# Mutating a nanobody against a bacterial plasmid stabilization system protein

The target was a bacterial plasmid stabilization system protein.

Target sequence: MNVKKVLVLKEAAMDLEEGRLFYDRKEKGIGDYFFNCLISDLESIKLYAGVHSKRFGFYRILSKRFPFAIYYEIDKEIARVIAILDMRRDPAWIRGKLSVRKIT

Starting nanobody, numbered sequentially along its chain: EVQLVESGGGLVKPGGSLRLSCAASGFTISDYINFWFRQAPGKEREFVSAIRSSGKINYADSVKGRFTISRDNAKNSLYLQMNSLRAEDTAVYYCVTVPTEDGVLELYWGQGTLVTVSS

Predicted structure:
Amino acid sequence: MNVKKVLVLKEAAMDLEEGRLFYDRKEKGIGDYFFNCLISDLESIKLYAGVHSKRFGFYRILSKRFPFAIYYEIDKEIARVIAILDMRRDPAWIRGKLSVRKIT
Amino acid sequence: EVQLVESGGGLVKPGGSLRLSCAASGFTISDYINFWFRQAPGKEREFVSAIRSSGKINYADSVKGRFTISRDNAKNSLYLQMNSLRAEDTAVYYCVTVPTEDGVLELYWGQGTLVTVSS
């Protein structure tokens, strides 16, 4: 799979910002580190798009440094990231979030 | 058309220095978050440094004190000054920019430039 572009859609961008604020509340500066690490995880999609296993109908990448999962789909040469969710949440909650975003 | 072109990589001995450059076109580099990432053979890409539109700078712990990120807004360019280089810094270095359109983040990246630190 030869992905040329990674788009973090609006809802996933909000997930990322919520995560940044969550960690920044724990300690000032950790939010930026979280954000930087997640961008690195997103960058990896260019190399490995389509080889990841699927969960709830989407490809899933586990973040290297944080307990977060990145959910994406592929449309032609574009990886569309639809969610970036805390893996410590109940799987039913995660499934619910993804179901609501599936149409968009 | 958005383009990022890295340059300045090469072979250097331990303790040496290199300056990497990233020339941007098609957008104003200072409006967005700009990154240096690197990937060593057989390893995953890792964060090296970032500079935000505000000018706020972050470094990975492994490079803090040795690497300096900077931006020249007039030349629309991003730089990484790498001092006190070590064998573990050997990697392909990537310039990455994250522009935003209507709350959507789009990742742009260059082709990379190889830095080899060897005796």

All structures and binding outcomes here were computed, and none was measured in an experiment.

## Round 1: E106Y/L107S

Checked in silico, E106Y/L107S looked like a large downgrade from the starting design. In the binder's CDR3 loop, Glu106 had formed a salt bridge with target Lys5 and rested against target Leu7. Binder Leu107 had shared a backbone hydrogen bond with target Val6 and touched target Leu42. The variant could not be placed reliably on the target, perhaps because tyrosine removed the charge pairing, serine removed nonpolar bulk, or both.

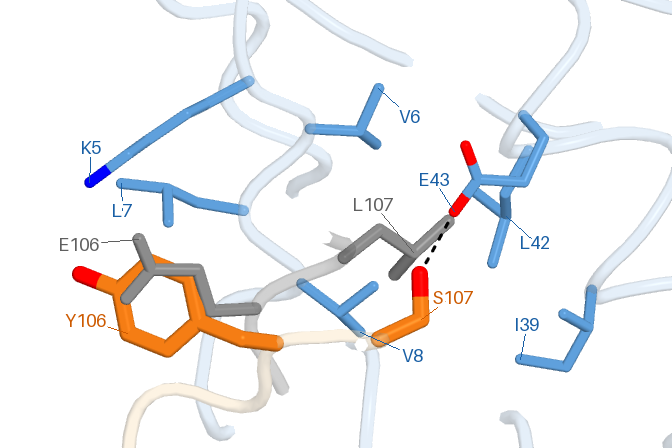
E106Y/L107S near target Lys5, Val6, Leu7 and Leu42, with old side chains in gray, new ones in orange and target residues in blue. In every panel, a dashed line is a polar contact in that particular model; the discussion ignores those that don't recur across predictions.

## Round 2: D102W/G103W

The D102W/G103W variant was predicted to bind far less tightly than the starting design. In CDR3, Asp102 had only grazed target Lys10, and Gly103 had brushed target Val8, Lys10 and Ala13. No dependable bound structure emerged. Light contact need not mean spare room, and adjacent tryptophans may have crowded or reshaped the loop.

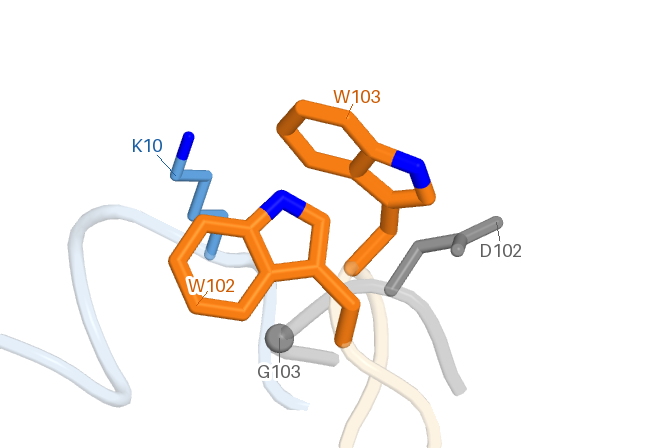
D102W/G103W shown with target Lys10.

## Round 3: N58D/L105R

The binder received N58D/L105R, and the predicted outcome was a steep decline. Asn58 in CDR2 had lightly touched target Asp32 and Asn36. Leu105 in CDR3 had lain against target Val8 and Ala13, its backbone hydrogen-bonded to that of Val8. The variant's placement was uncertain, but aspartate might have repelled target Asp32, and arginine probably suited the nonpolar patch poorly.

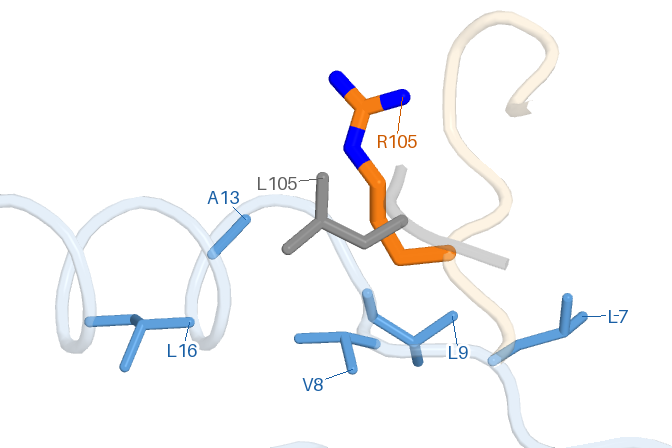
L105R overlaid on the earlier design's pose, near target Val8, Ala13 and Leu16.

## Round 4: N58F/V104I

Modelling N58F/V104I suggested a downgrade. Binder Asn58 had skimmed target Asp32 and Asn36, while Val104 in CDR3 had leaned on target Leu9. Both replacements added nonpolar bulk, one of them beside polar target residues. With no trustworthy model of the new contacts, the cause remained unclear.

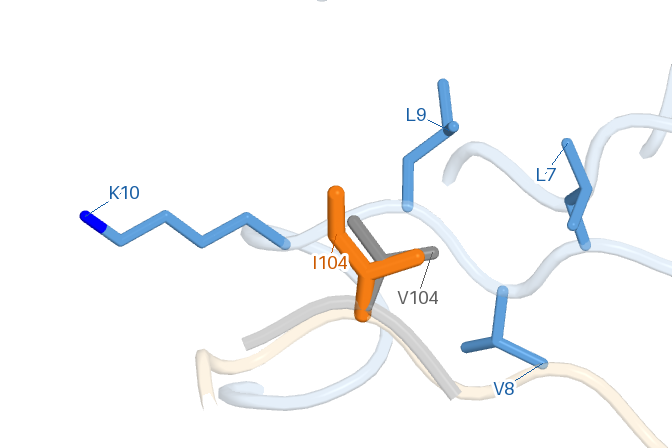
V104I beside target Leu7, Val8, Leu9 and Lys10.

## Round 5: I33M/R52H

The I33M/R52H variant was expected to bind much more weakly than the starting design. Ile33 in CDR1 had contacted target Phe35, and Arg52 in CDR2 had formed a salt bridge with target Asp32. The new interface was unresolved. Histidine is shorter than arginine and mostly neutral, so it may have lost the bridge, though the methionine could also have contributed.

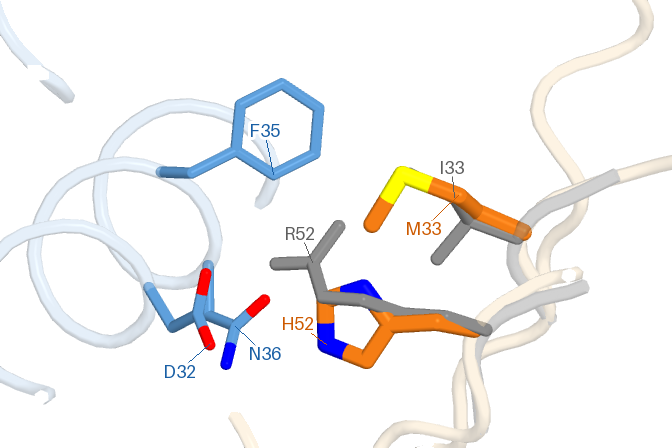
I33M/R52H superimposed on the earlier design's pose, with target Asp32, Phe35 and Asn36.

## Round 6: D102S/L105V

Introducing D102S/L105V brought a large decline in predicted binding. Binder Asp102 had been marginal to the interface, whereas Leu105 had sat directly on target Val8 and Ala13. The variant had no convincing placement. Valine is nonpolar but shorter than leucine, so lost reach was a plausible cause, although the serine's effect could not be separated.

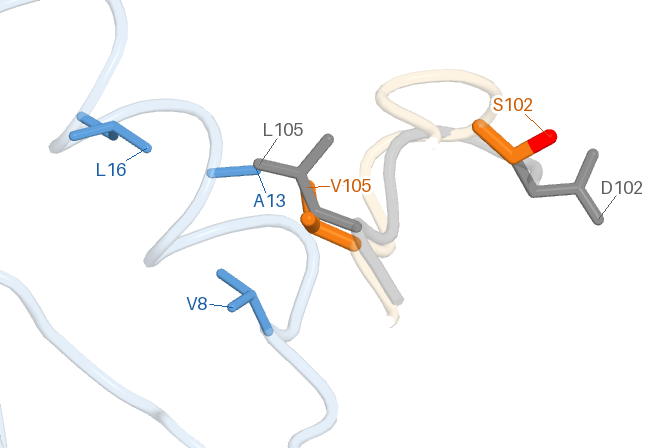
D102S/L105V shown with target Val8, Ala13 and Leu16.

## Round 7: R52I

Tested computationally, R52I looked like a major downgrade. This single mutation replaced the binder arginine that had paired with target Asp32, and the complex could no longer be modelled with confidence. Isoleucine's side chain offers neither charge nor hydrogen bonds, which suggested that the salt bridge mattered. Binder Lys56, which had also paired with target Asp32, apparently could not compensate.

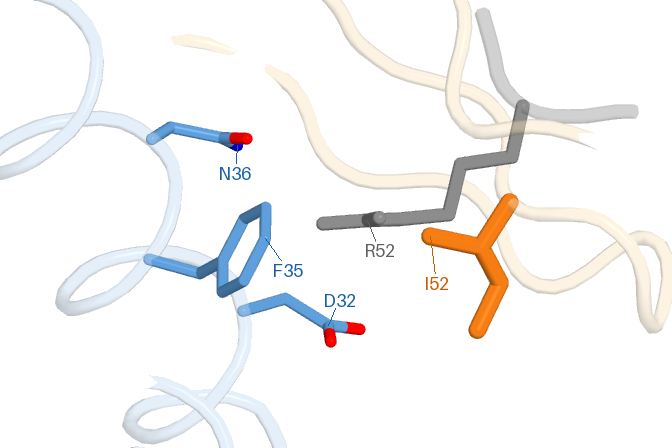
R52I beside target Asp32, Phe35 and Asn36.

## Round 8: R52H/E106L

The R52H/E106L variant was predicted to bind less tightly than the starting design. Binder Arg52 and Glu106 had been the charge partners of target Asp32 and Lys5, respectively, and neither replacement was likely to fill that role. No reliable new contacts were available to explain why the loss was milder than with I33M/R52H.

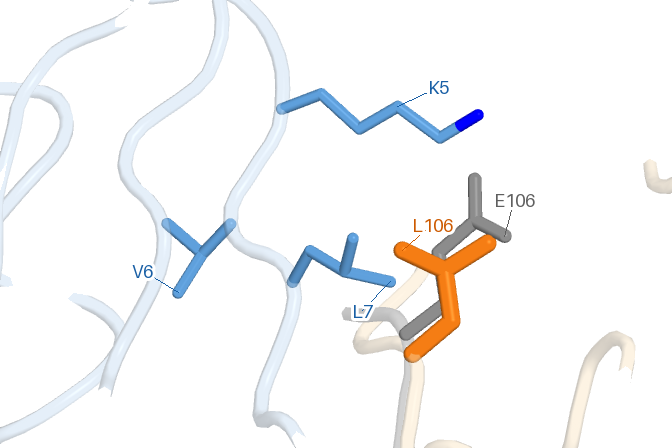
E106L beside target Lys5, Val6 and Leu7.

## Round 9: A50G

The mutation A50G was made in CDR2, and computed binding fell sharply. Binder Ala50 had made only glancing contact with target Asn36, yet the variant had no well-defined binding position. That contact hardly explained so large an effect. Glycine may have loosened the nanobody's own structure by freeing the backbone.

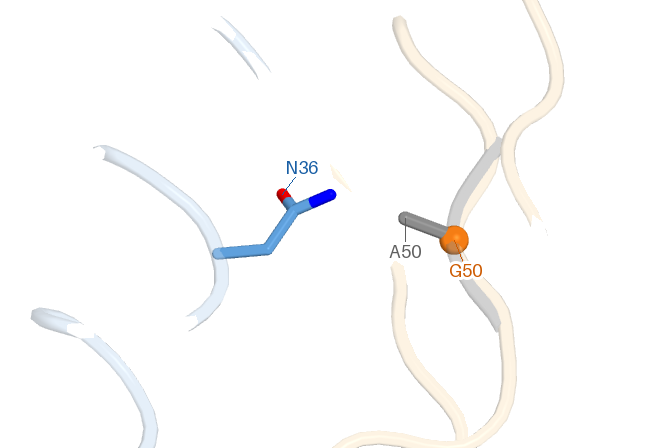
A50G laid over the earlier design's pose, next to target Asn36.

## Round 10: R52S

In silico, R52S came out as a large downgrade. The variant could not be positioned reliably, and serine was probably too short to reach target Asp32 as binder Arg52 had. A small polar residue had now fared poorly here, as had a nonpolar one, pointing to a need for arginine's length, charge or both.

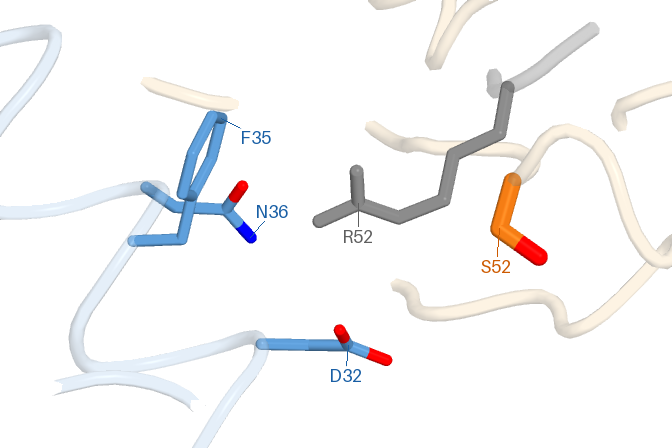
R52S shown with target Asp32, Phe35 and Asn36.

## Round 11: G103N/L105D

The G103N/L105D variant was expected to bind far more weakly than the starting design. Binder Leu105 had covered target Val8 and Ala13, with Gly103 at the edge of the same patch. The new arrangement was uncertain. Burying aspartate there would probably be costly, and asparagine may have restricted a bend that glycine allowed.

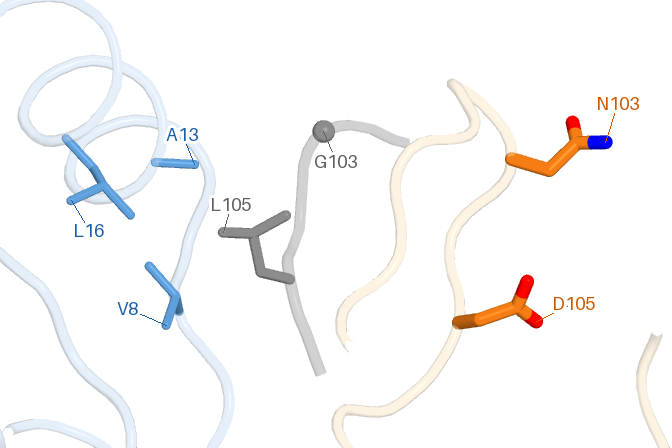
G103N/L105D overlaid on the earlier design's pose, near target Val8, Ala13 and Leu16.

## Round 12: D102F/L107G

The binder was given D102F/L107G, and the predicted result was a severe decline. Its Asp102 had scarcely met target Lys10, while its Leu107 had contacted target Leu42 and bonded to the backbone of target Val6. No credible complex emerged. Glycine could have left a cavity and loosened that backbone pairing, though the phenylalanine might have shared the blame.

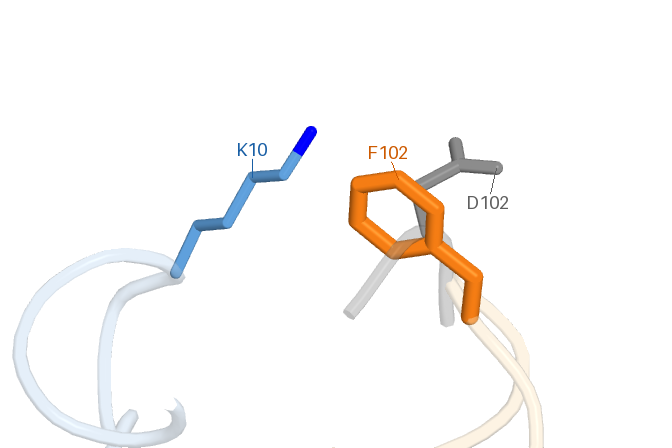
D102F superimposed on the earlier design's pose, with target Lys10.

## Round 13: L105V/L107T

When modelled, L105V/L107T looked like a large downgrade. The binder's leucines had paired through their backbones with target Val8 and Val6, much as neighboring strands do in a sheet, while also contacting target Ala13 and Leu42. The variant's contacts could not be established. Both replacements generally suit strands, so the shorter side chains seemed a likelier problem than backbone preference.

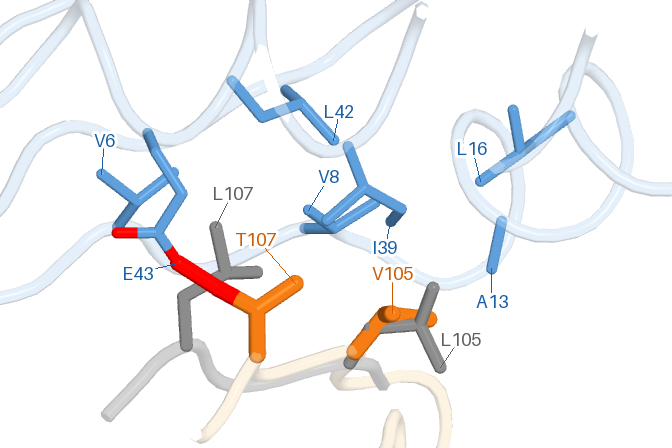
L105V/L107T among target Val6, Val8, Ala13 and Leu42.

## Round 14: L105A

The L105A variant was predicted to bind much less tightly than the starting design. Alanine could in principle keep the backbone hydrogen bond to target Val8, but it lacked most of the side chain that had covered target Val8 and Ala13. The variant found no dependable placement, and this isolated mutation suggested that backbone pairing alone was insufficient.

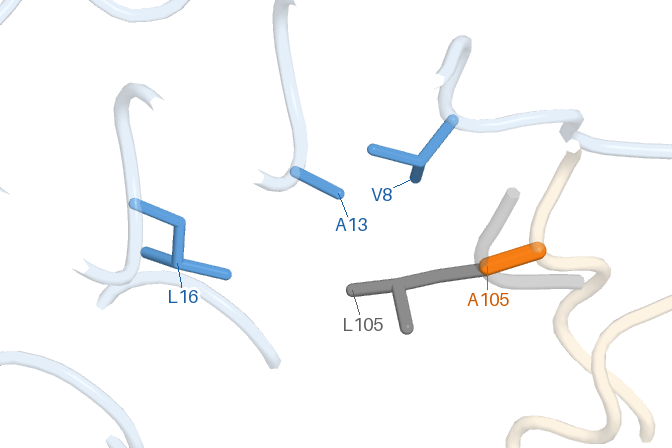
L105A beside target Val8, Ala13 and Leu16.

## Round 15: L105I

The mutation L105I was made, and predicted binding declined. Isoleucine matches leucine in size but branches closer to the backbone, so it may have fitted target Val8 and Ala13 less well. Its contacts were uncertain, but the smaller loss than with alanine suggested that both bulk and shape counted. The starting sequence remained the best design so far.

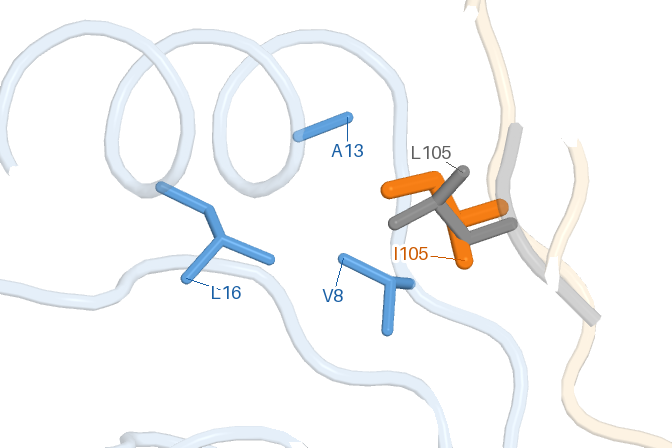
L105I shown with target Val8, Ala13 and Leu16.

## Round 16: V98K

Checked by computation, V98K looked like a major downgrade. Val98 in the binder's CDR3 had rested on Ile39 in a target helix, and the variant could not be seated with confidence. Lysine probably brought a long, charged side chain into a nonpolar contact that offered little compensation for shedding water.

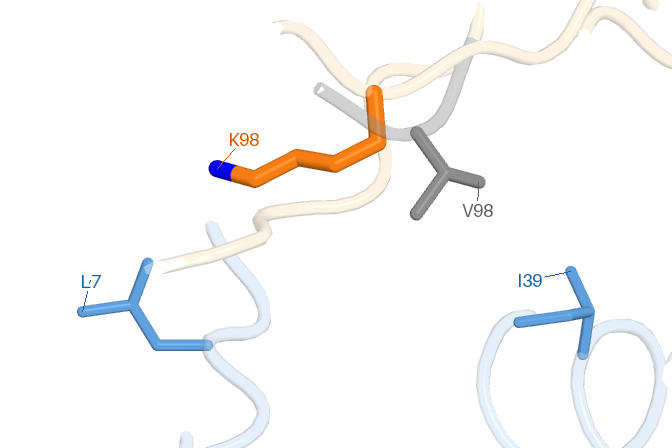
V98K laid over the earlier design's pose, near target Leu7 and Ile39.

## Round 17: S54N/L105M

The S54N/L105M variant was predicted to bind far more tightly than the starting design, and it became the best design so far. Binder Met105 kept the backbone hydrogen bond to target Val8 and the contacts with Val8 and Ala13, and it also reached target Leu16 and Phe35. Its flexible, unbranched side chain apparently extended farther into the nonpolar patch.

Position 54 in CDR2 had no persistent target contact before or after, and binder Trp109 lost its contact with target Lys46. Methionine offered the more visible explanation, but neither mutation was tested alone. Both were carried forward.

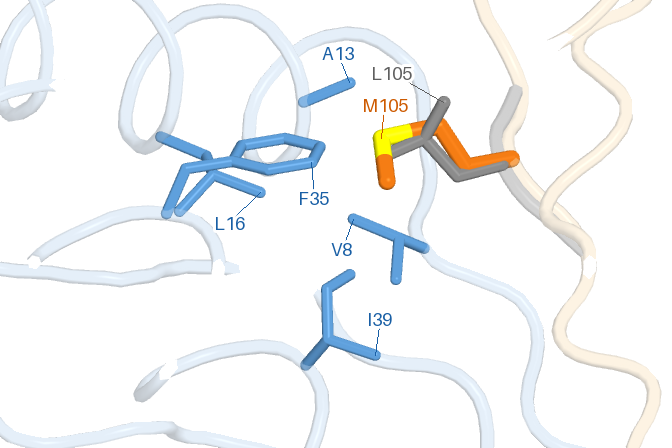
L105M among target Val8, Ala13, Leu16, Phe35 and Ile39.

## Round 18: I57T/M105L

The best design so far received I57T/M105L, and the predicted outcome was a steep decline. Ile57 in CDR2 had made no lasting target contact, whereas binder Met105 had reached target Leu16 and Phe35. The variant, which still carried Asn54, had no reliable placement. This fitted a role for methionine, although I57T could have done harm indirectly. Neither mutation was kept.

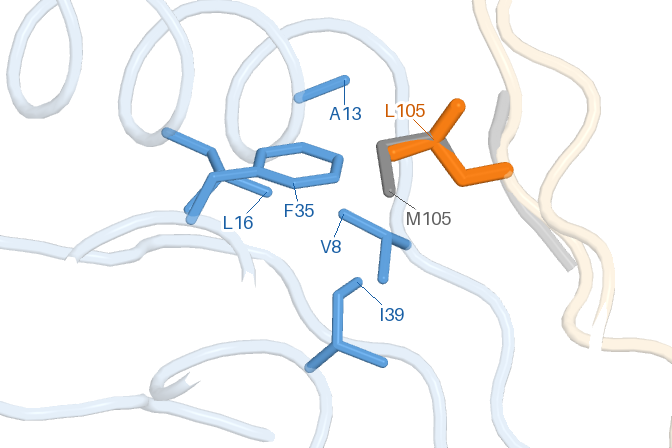
M105L among target Val8, Ala13, Leu16, Phe35 and Ile39.

## Round 19: P99L

Checked in silico, P99L looked like an upgrade on the best design so far, and it was kept. Neither proline nor leucine at this CDR3 position touched the target consistently. Elsewhere, binder Arg45 gained a hydrogen bond to target Ser40, and binder Trp109 gained contact with target Ile39 as binder Phe35 lost it. Removing proline's backbone constraint may have let the nanobody settle differently, but the contacts did not establish a cause.

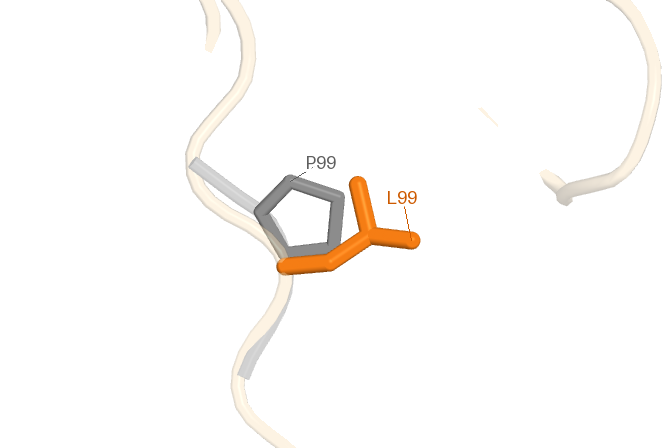
P99L, with no target residue near enough to be drawn.

## The resulting design

The overall best design carried S54N/P99L/L105M. It was predicted to bind far better than the start, with moderate confidence in its modelled interface.

Final sequence: EVQLVESGGGLVKPGGSLRLSCAASGFTISDYINFWFRQAPGKEREFVSAIRSNGKINYADSVKGRFTISRDNAKNSLYLQMNSLRAEDTAVYYCVTVLTEDGVMELYWGQGTLVTVSS

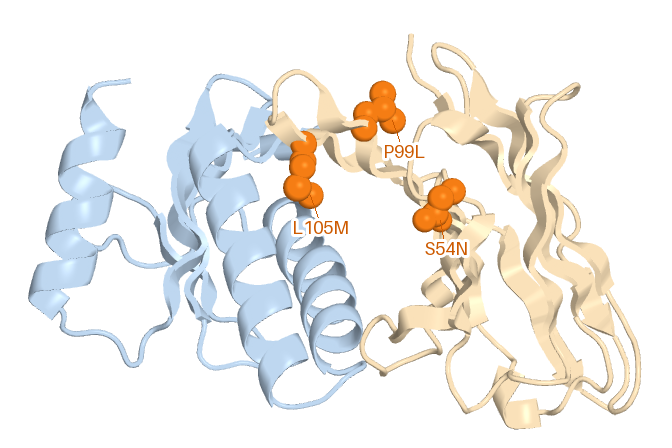
The whole final complex, with the target in pale blue, the binder in pale orange and the side chains changed by S54N/P99L/L105M as orange spheres.

## What this target wanted from a binder

The predictions favored a CDR3 that ran alongside a target strand, with binder positions 105 and 107 hydrogen-bonded to the backbones of target Val8 and Val6. Position 105 appeared to need a long nonpolar side chain, and the best designs had methionine reaching target Leu16 and Phe35. Binder Val104 met target Leu9, and binder Leu107 met target Ile39 and Leu42. Leucine was preferred to proline at binder position 99, apparently for indirect reasons.

The favored design also matched charges: binder Arg52 and Lys56 with target Asp32, binder Glu106 with target Lys5, and binder Glu44 with target Lys64. Of these, only Arg52 was tested alone. The binder's aromatic Phe35, Phe37, Phe47 and Trp109, together with its hydrogen-bonding Arg45, lined the target's helical surface from Phe35 to Ser44, though none was varied.

The predictions argued against removing the binder's arginine at 52, placing lysine at 98 or glycine at 50, and using short or beta-branched residues at 105. Charges at 105, smaller residues at 107, uncharged residues at 106 and bulky ones at 102 or 103 also appeared only in poorer designs, but always with a second mutation, so those warnings were less certain.